Q: The target is a TusA family sulfurtransferase from Acetobacteraceae: MDDTAQSAGPSAASPSTGAPRPPAPELLLDVKGLSCPLPVLRANRMLRGMPEGSRLRVLATDRAAVQDFHAFCRETGHALVAFGEEAGVLSFTIRRRSDPPA

The starting nanobody, numbered sequentially along its chain, is: QWQLVESGGGLVQAGGSLRLSCTASGRISSLFLVGWYRQTAGNEREWVAYISSDDTAFYADSVKGRFTISRDNAKNTVYLQMNSLKPEDTAVYYCAASSRRQVEVEEPEYYDSWGQGTPVTVSS

Co-folded model of the target and the binder:
Amino acid sequence: MDDTAQSAGPSAASPSTGAPRPPAPELLLDVKGLSCPLPVLRANRMLRGMPEGSRLRVLATDRAAVQDFHAFCRETGHALVAFGEEAGVLSFTIRRRSDPPA
Amino acid sequence: QWQLVESGGGLVQAGGSLRLSCTASGRISSLFLVGWYRQTAGNEREWVAYISSDDTAFYADSVKGRFTISRDNAKNTVYLQMNSLKPEDTAVYYCAASSRRQVEVEEPEYYDSWGQGTPVTVSS
């Protein structure tokens, strides 16, 4: 019934070793209490120094951050992979974009 | 608890347009995120777009510039306008919502309400 053969690709790391999904690297940037444009400027500075695919979690309290981080991710190509708000604290998790393909 | 009903799927030629609708049983404006996922057979659901309670929208790269999400609170409905459709857009499209205020956008487990899905076929 399951006759599909899987070819061993060019690099057959052990992806099926029954492991849970490995956690992505994640740094924290706490910009609670700062106003536009400081949260995005600080996030941009950190993202520039981060490996591609790694994650930055940003905590902010300025309501402008909702629109600002959505626009920032659209403009830069970073992925906004998590978004939250609890008790007046906004949370954004941004995945560093891959550098340009050939 | 929340019931979501999709409509508007169908067969369309490449380059065409469709508008999907997602109508909620409760007040849609009280949901933190409402979004769309799509799925092809044998694959995980892929996030497409969301609109937040603040009316802020975000899109997957594969649909950016072609799809637009919007919300009409009076009709309790979120729309996905799909333009310039490609055969790669063929999938079952699901409306999803989170009342939770912390969401991993690309992770389906964070959405606590789902529609039954509406199939979209884009022929070449």

A: Every structure and outcome here comes from computational prediction, not measurement.

Q: Is it correct to say that the p.Val105Tyr variant binds better than the starting design?

A: No, it is predicted to do far worse. In the binder's CDR3, Val105 rests against target Val81, and their backbones share a hydrogen bond. With tyrosine, no reliable pose emerges, perhaps because the ring is too bulky beside this target strand.

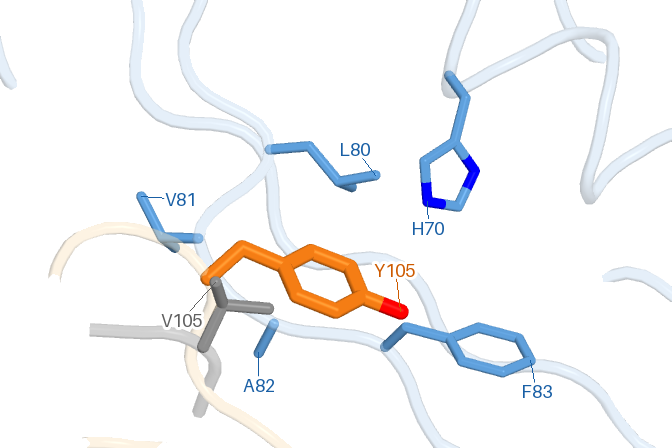
The p.Val105Tyr edit, old side chain gray and new one orange, with target residues including Val81 and Phe83 in blue. Dashes in these pictures mark polar contacts in a single prediction; only those that persist from model to model count as bonds in the text.

Q: What does p.Thr56Phe/p.Phe58Asn do to the strength of the complex?

A: It greatly strengthens the modelled complex, and this becomes the working design. In CDR2, Phe56 keeps threonine's contacts with target Val66 and His70 and adds Gln67. Asn58 trades phenylalanine's packing against target His70, Cys73, Arg74 and Leu80 for a hydrogen bond to the Leu80 backbone. This pair alone cannot show which edit matters.

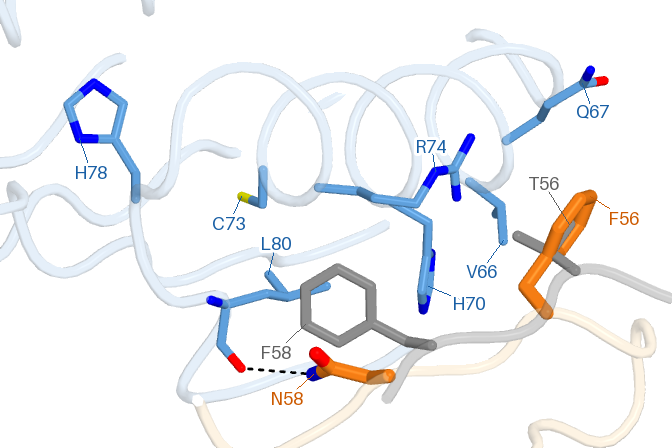
The p.Thr56Phe/p.Phe58Asn edits with target Val66, Gln67, His70, Arg74 and Leu80.

Q: Should p.Tyr50Leu be considered a downgrade from the working design?

A: Yes, a large predicted downgrade. Tyr50 in CDR2 both lies against target His70 and hydrogen-bonds to it. Leucine has neither the ring nor the hydroxyl, which may be why the binder can no longer be placed with confidence.

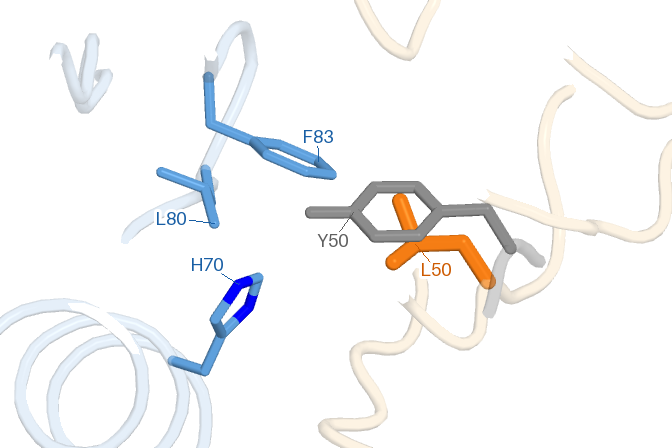
The p.Tyr50Leu edit with target His70, Leu80 and Phe83.

Q: Does the p.Val103Trp/p.Glu104Trp variant hold the target more tightly?

A: Seemingly not; its predicted grip loosens sharply. In CDR3, Val103 pairs with the backbone of target Phe83, and Glu104 forms a salt bridge with target Arg55. The variant has no dependable pose. Two tryptophans add bulk and remove a charge, and either edit could be responsible.

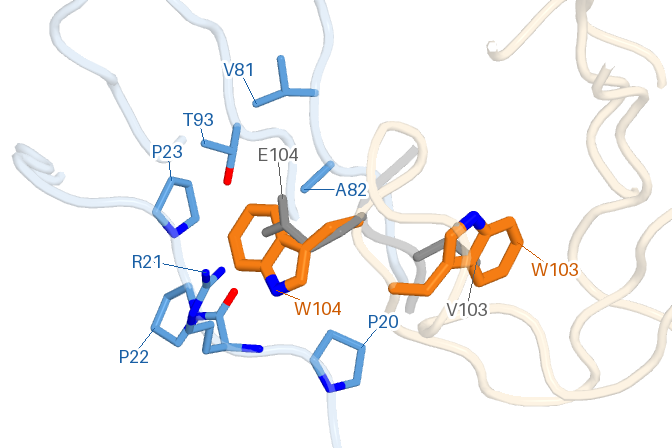
The p.Val103Trp/p.Glu104Trp edits with target Pro20 through Pro23, Val81 and Ala82.

Q: Does p.Leu33Gly outperform the working design?

A: No, its computed binding is far poorer. Leu33 in CDR1 sits against the ring of target Phe83. Glycine removes that side chain and the pose becomes uncertain, suggesting that this hydrophobic contact helps seat the binder.

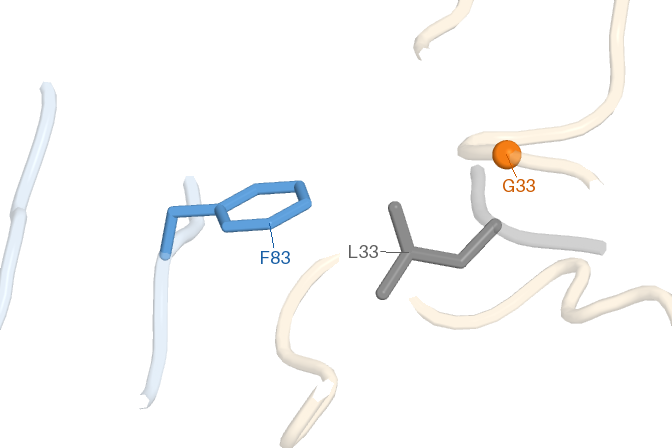
The p.Leu33Gly edit with target Phe83.

Q: How does p.Phe56Thr affect the strength of the complex?

A: It is predicted to strengthen it, and is carried forward. The restored threonine touches target Val66, Gln67 and His70 as phenylalanine does, but also hydrogen-bonds to His70, so a small polar group seems to suit this helix. Binder Asp54 regains contact with target Val66. The working design now differs from the start only by p.Phe58Asn, which therefore earns the credit for the gain so far.

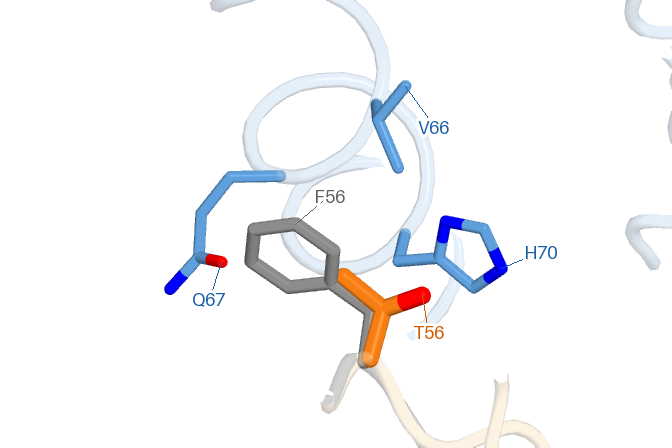
The p.Phe56Thr edit with target Val66, Gln67 and His70, the old binder laid onto the new pose.

Q: Is p.Leu33Val a downgrade?

A: Yes, the prediction is a step down. Valine is hydrophobic but shorter, and apparently cannot reach target Phe83 as leucine does. Binder Thr56 also loses its hydrogen bond to target His70, and new contacts along CDR3 do not seem to compensate.

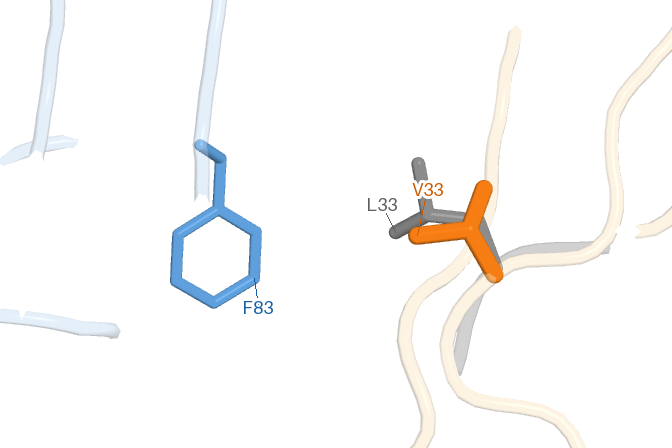
The p.Leu33Val edit with target Phe83.

Q: Does p.Thr56Phe/p.Asn58Ser give a tighter hold?

A: Apparently not; the modelled hold is much looser. Ser58 keeps the hydrogen bond to the backbone of target Leu80, but Phe56 gives up the one to target His70, and the binder shifts. That fits the earlier preference for threonine, though serine may share the blame.

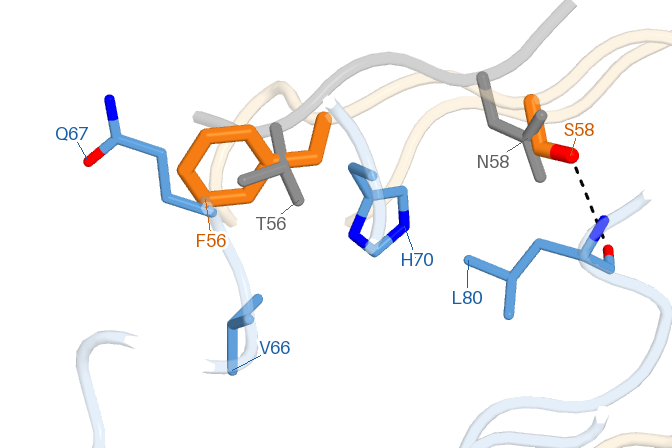
The p.Thr56Phe/p.Asn58Ser edits with target Val66, Gln67, His70 and Leu80.

Q: Is it fair to say that p.Phe32Glu/p.Arg101Lys outperforms the working design?

A: No, it is expected to underperform badly. Phe32 in CDR1 covers target Phe83 and Gly84, while Arg101 in CDR3 holds target Glu85 by a salt bridge and a backbone hydrogen bond. The variant finds no convincing placement. A charge on a nonpolar patch is plausibly costly, but the two effects cannot be separated.

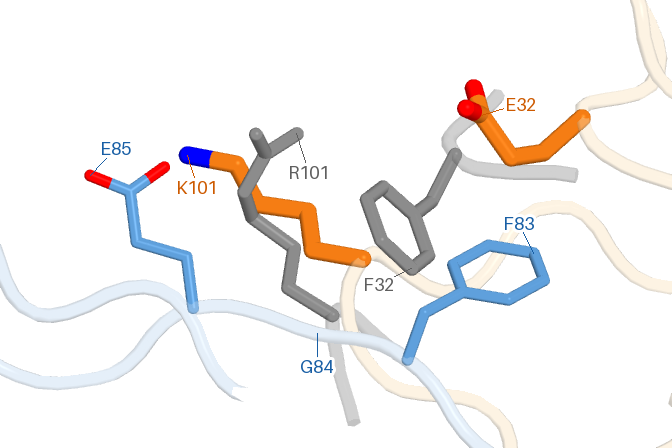
The p.Phe32Glu/p.Arg101Lys edits with target Phe83, Gly84 and Glu85.

Q: What does p.Arg101Lys/p.Glu107Tyr do to the complex?

A: It weakens it greatly in the prediction. Lys101 keeps the backbone bond to target Glu85 but loses the salt bridge, despite its positive charge. Tyr107 meets target Pro23, where Glu107 has no lasting partner, and the pose moves. Arginine's longer reach may matter, although the tyrosine could also contribute.

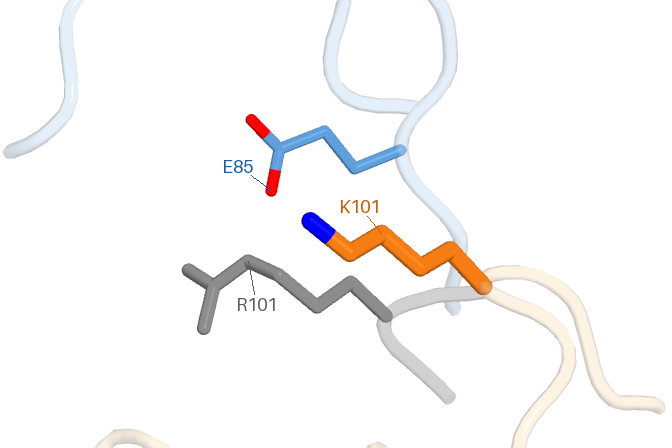
The p.Arg101Lys edit with target Glu85.

Q: Should p.Ala57Thr/p.Tyr110Ser count as a downgrade?

A: No, it is a predicted upgrade, and both edits join the working design. Binder residue 57 in CDR2 only grazes target His70 and Arg74 before and after, while residue 110 in CDR3 has no consistent target contact in either form. The contacts do not explain this gain.

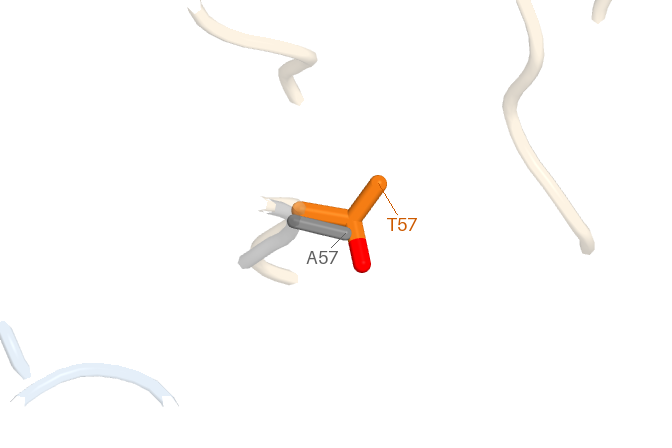
The p.Ala57Thr edit, with no target residue near enough to draw.

Q: Does p.Thr56Asn/p.Glu106Leu grip the target more firmly?

A: Seemingly not; the computed grip loosens. Asn56 still touches target His70 but loses the hydrogen bond, along with the packing against target Val66 and Gln67. In CDR3, uncharged Leu106 cannot keep glutamate's salt bridge to target Arg95. Either set of losses could explain the decline.

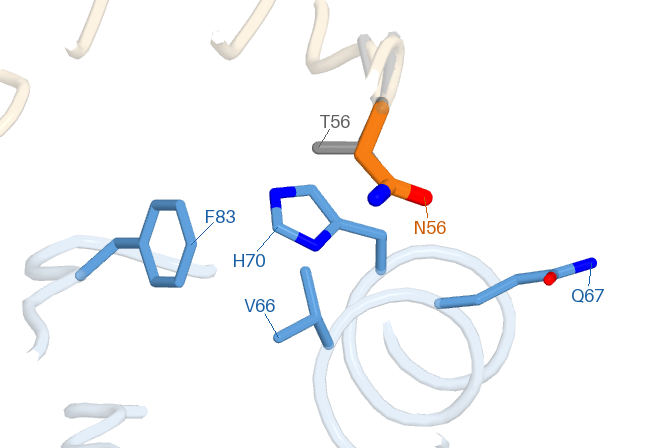
The p.Thr56Asn edit with target Val66, Gln67, His70 and Phe83.

Q: Does p.Glu104Gln/p.Val105Met bind better than the working design?

A: No, predicted binding is far worse. Glu104 by now only skims target Arg55, Val81 and Ala82. Gln104 and Met105 both settle against target Ala82, and Met105 keeps valine's packing and backbone bond with target Val81. Contacts are gained, so they do not account for the drop; lost charge or lost beta-branching, which suits strand pairing, might.

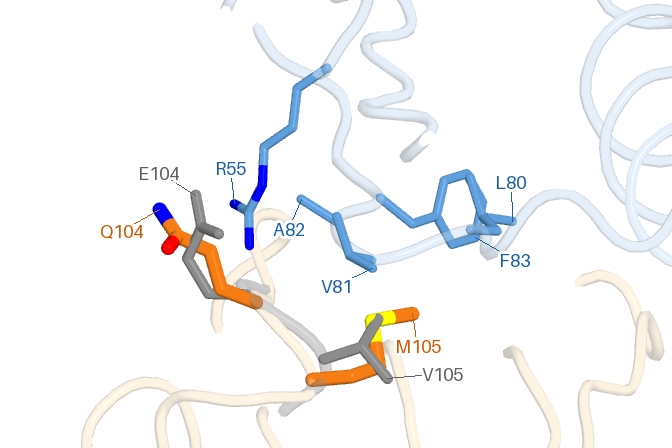
The p.Glu104Gln/p.Val105Met edits with target Arg55, Val81 and Ala82.

Q: What effect does p.Ser52Glu/p.Thr57Tyr have on the complex?

A: The modelled complex is much weaker. Two marginal CDR2 positions become real contacts, Glu52 against target Phe83 and Tyr57 against target Arg74. However, binder Asp54 loses its salt bridge to target Arg63 and its contact with Val66, and binder Phe32 leaves target Gly84. The larger side chains may displace more useful interactions.

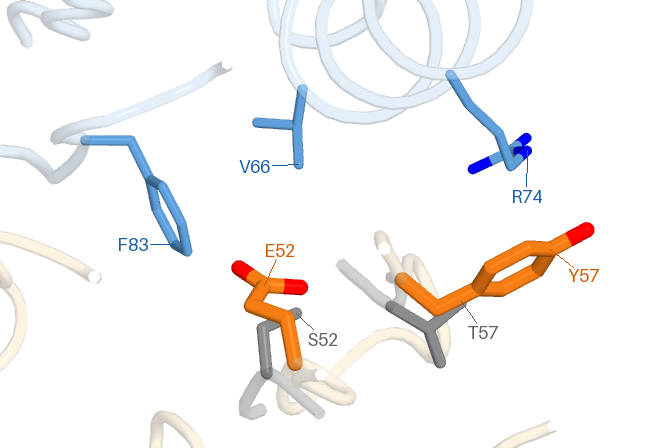
The p.Ser52Glu/p.Thr57Tyr edits with target Val66, Arg74 and Phe83.

Q: Would p.Glu104Asp be a downgrade?

A: Yes, according to the prediction. Both acids brush target Val81 and Ala82, but the shorter aspartate loses the faint contact with target Arg55. Since the charge is unchanged, reach may matter, though the contact evidence is thin.

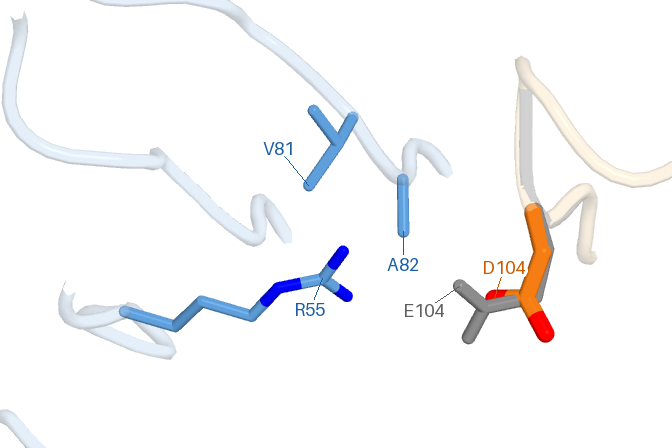
The p.Glu104Asp edit with target Arg55, Val81 and Ala82.

Q: Does p.Asp54Ser hold on more tightly?

A: It appears not; the predicted hold slackens. Serine preserves the backbone hydrogen bond with target Gln67 but loses aspartate's salt bridge to Arg63 and its packing against Val66. This single edit suggests that an acid is useful beside the target helix.

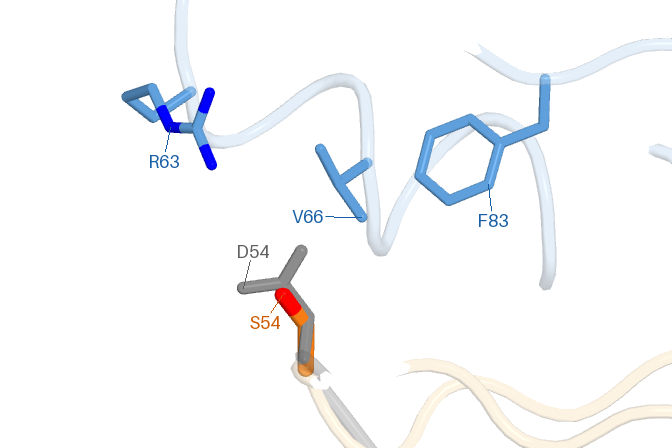
The p.Asp54Ser edit with target Arg63, Val66 and Phe83.

Q: Can p.Thr57Leu/p.Glu106Leu be said to outperform the working design?

A: No, it is predicted to underperform. Binder residue 57 stays at the fringe, while Leu106 exchanges the salt bridge with target Arg95 for nonpolar contact with target Val81. Both variants carrying Leu106 decline, which points to the bridge without isolating it.

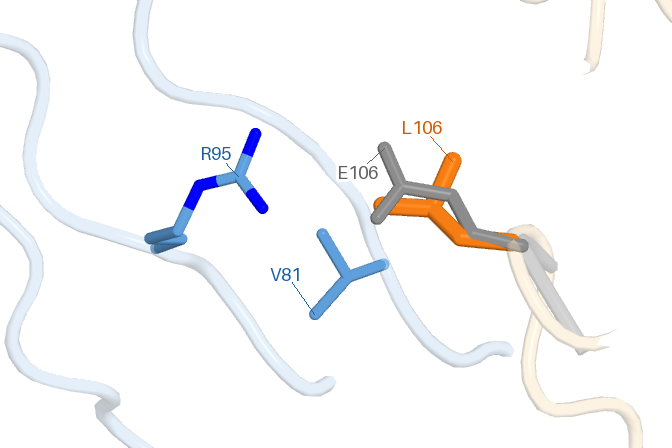
The p.Glu106Leu edit with target Val81 and Arg95.

Q: What does p.Thr56Tyr/p.Glu104Asp do to binding strength?

A: Computed strength falls steeply. Tyr56 stays against the target helix but lacks threonine's hydrogen bond to His70. The binder repositions, and although Asp104 now forms a salt bridge with target Arg55, binder Leu33 leaves target Phe83, and binder Asp54 loses target Val66 and Gln67. Asp104 is unfavorable alone, and the bulky ring probably adds to the cost.

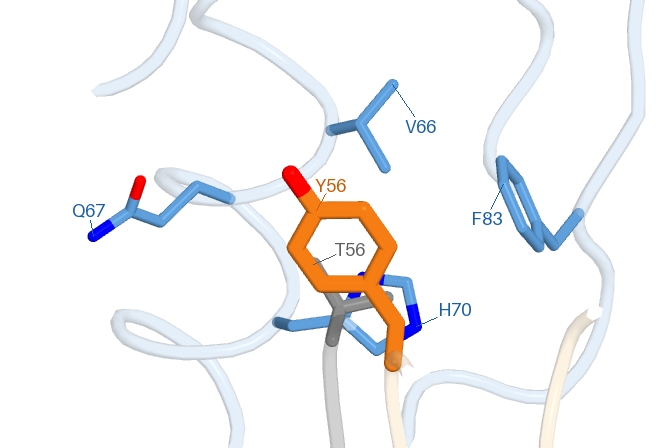
The p.Thr56Tyr edit with target Val66, Gln67, His70 and Phe83.

Q: Should p.Tyr50Gln/p.Arg101His be considered a downgrade?

A: Yes, a severe one in the prediction. It replaces both the tyrosine that engages target His70 and the arginine that pairs with target Glu85, and no trustworthy pose results. Glutamine lacks the ring, and histidine is shorter than arginine and mostly neutral, so either could be at fault.

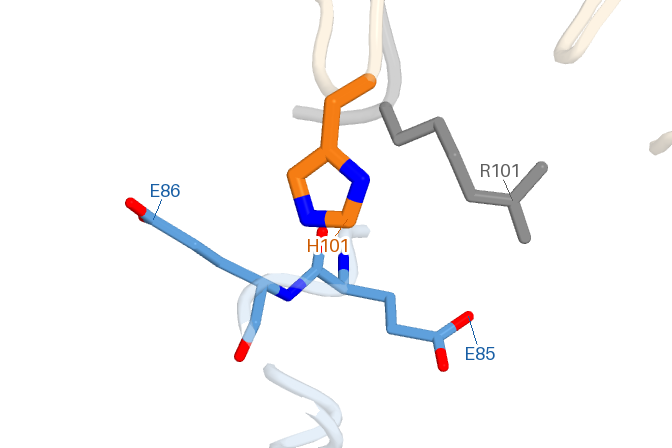
The p.Arg101His edit with target Glu85 and Glu86, the variant laid onto the earlier design's pose.

Q: Which design comes out best overall?

A: The one carrying p.Ala57Thr/p.Phe58Asn/p.Tyr110Ser, which has a confidently modelled interface and is predicted to bind far better than the start: QWQLVESGGGLVQAGGSLRLSCTASGRISSLFLVGWYRQTAGNEREWVAYISSDDTTNYADSVKGRFTISRDNAKNTVYLQMNSLKPEDTAVYYCAASSRRQVEVEEPESYDSWGQGTPVTVSS

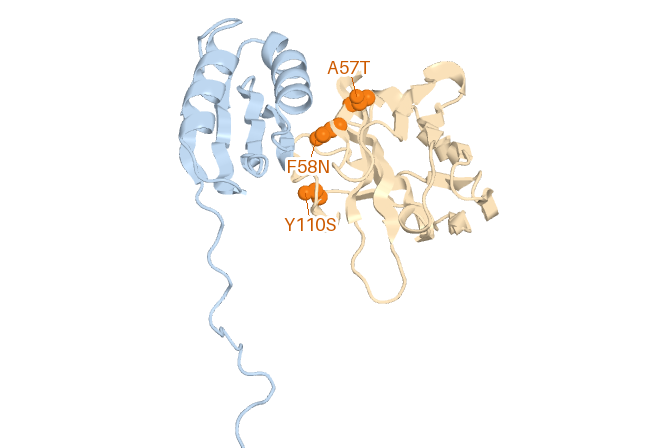
The whole final complex, target pale blue and binder pale orange, with side chains that differ from the start as orange spheres.

Q: What does this target want from a binder?

A: Along the target helix, the predictions favor an acid at binder position 54 for Arg63, with Tyr50 and a small Thr56 both packing against and hydrogen-bonding to target His70. At binder position 58, they prefer asparagine, bonded to the backbone of target Leu80, over phenylalanine.

On the target strands, they favor the binder's hydrophobic Phe32 and Leu33 over target Phe83, and backbone pairing of binder Arg101, Val103 and Val105 with target Glu85, Phe83 and Val81. They also favor glutamate at binder position 104 and, on the evidence of paired edits, salt bridges from Arg101 to target Glu85 and from Glu106 to target Arg95. Binder Thr57 and Ser110 help as a pair, for no evident reason.

The predictions argue against shortening Leu33, replacing Tyr50, putting rings at position 56, enlarging the two CDR3 valines or removing those salt bridges. Extra contacts alone are no sign of better predicted binding.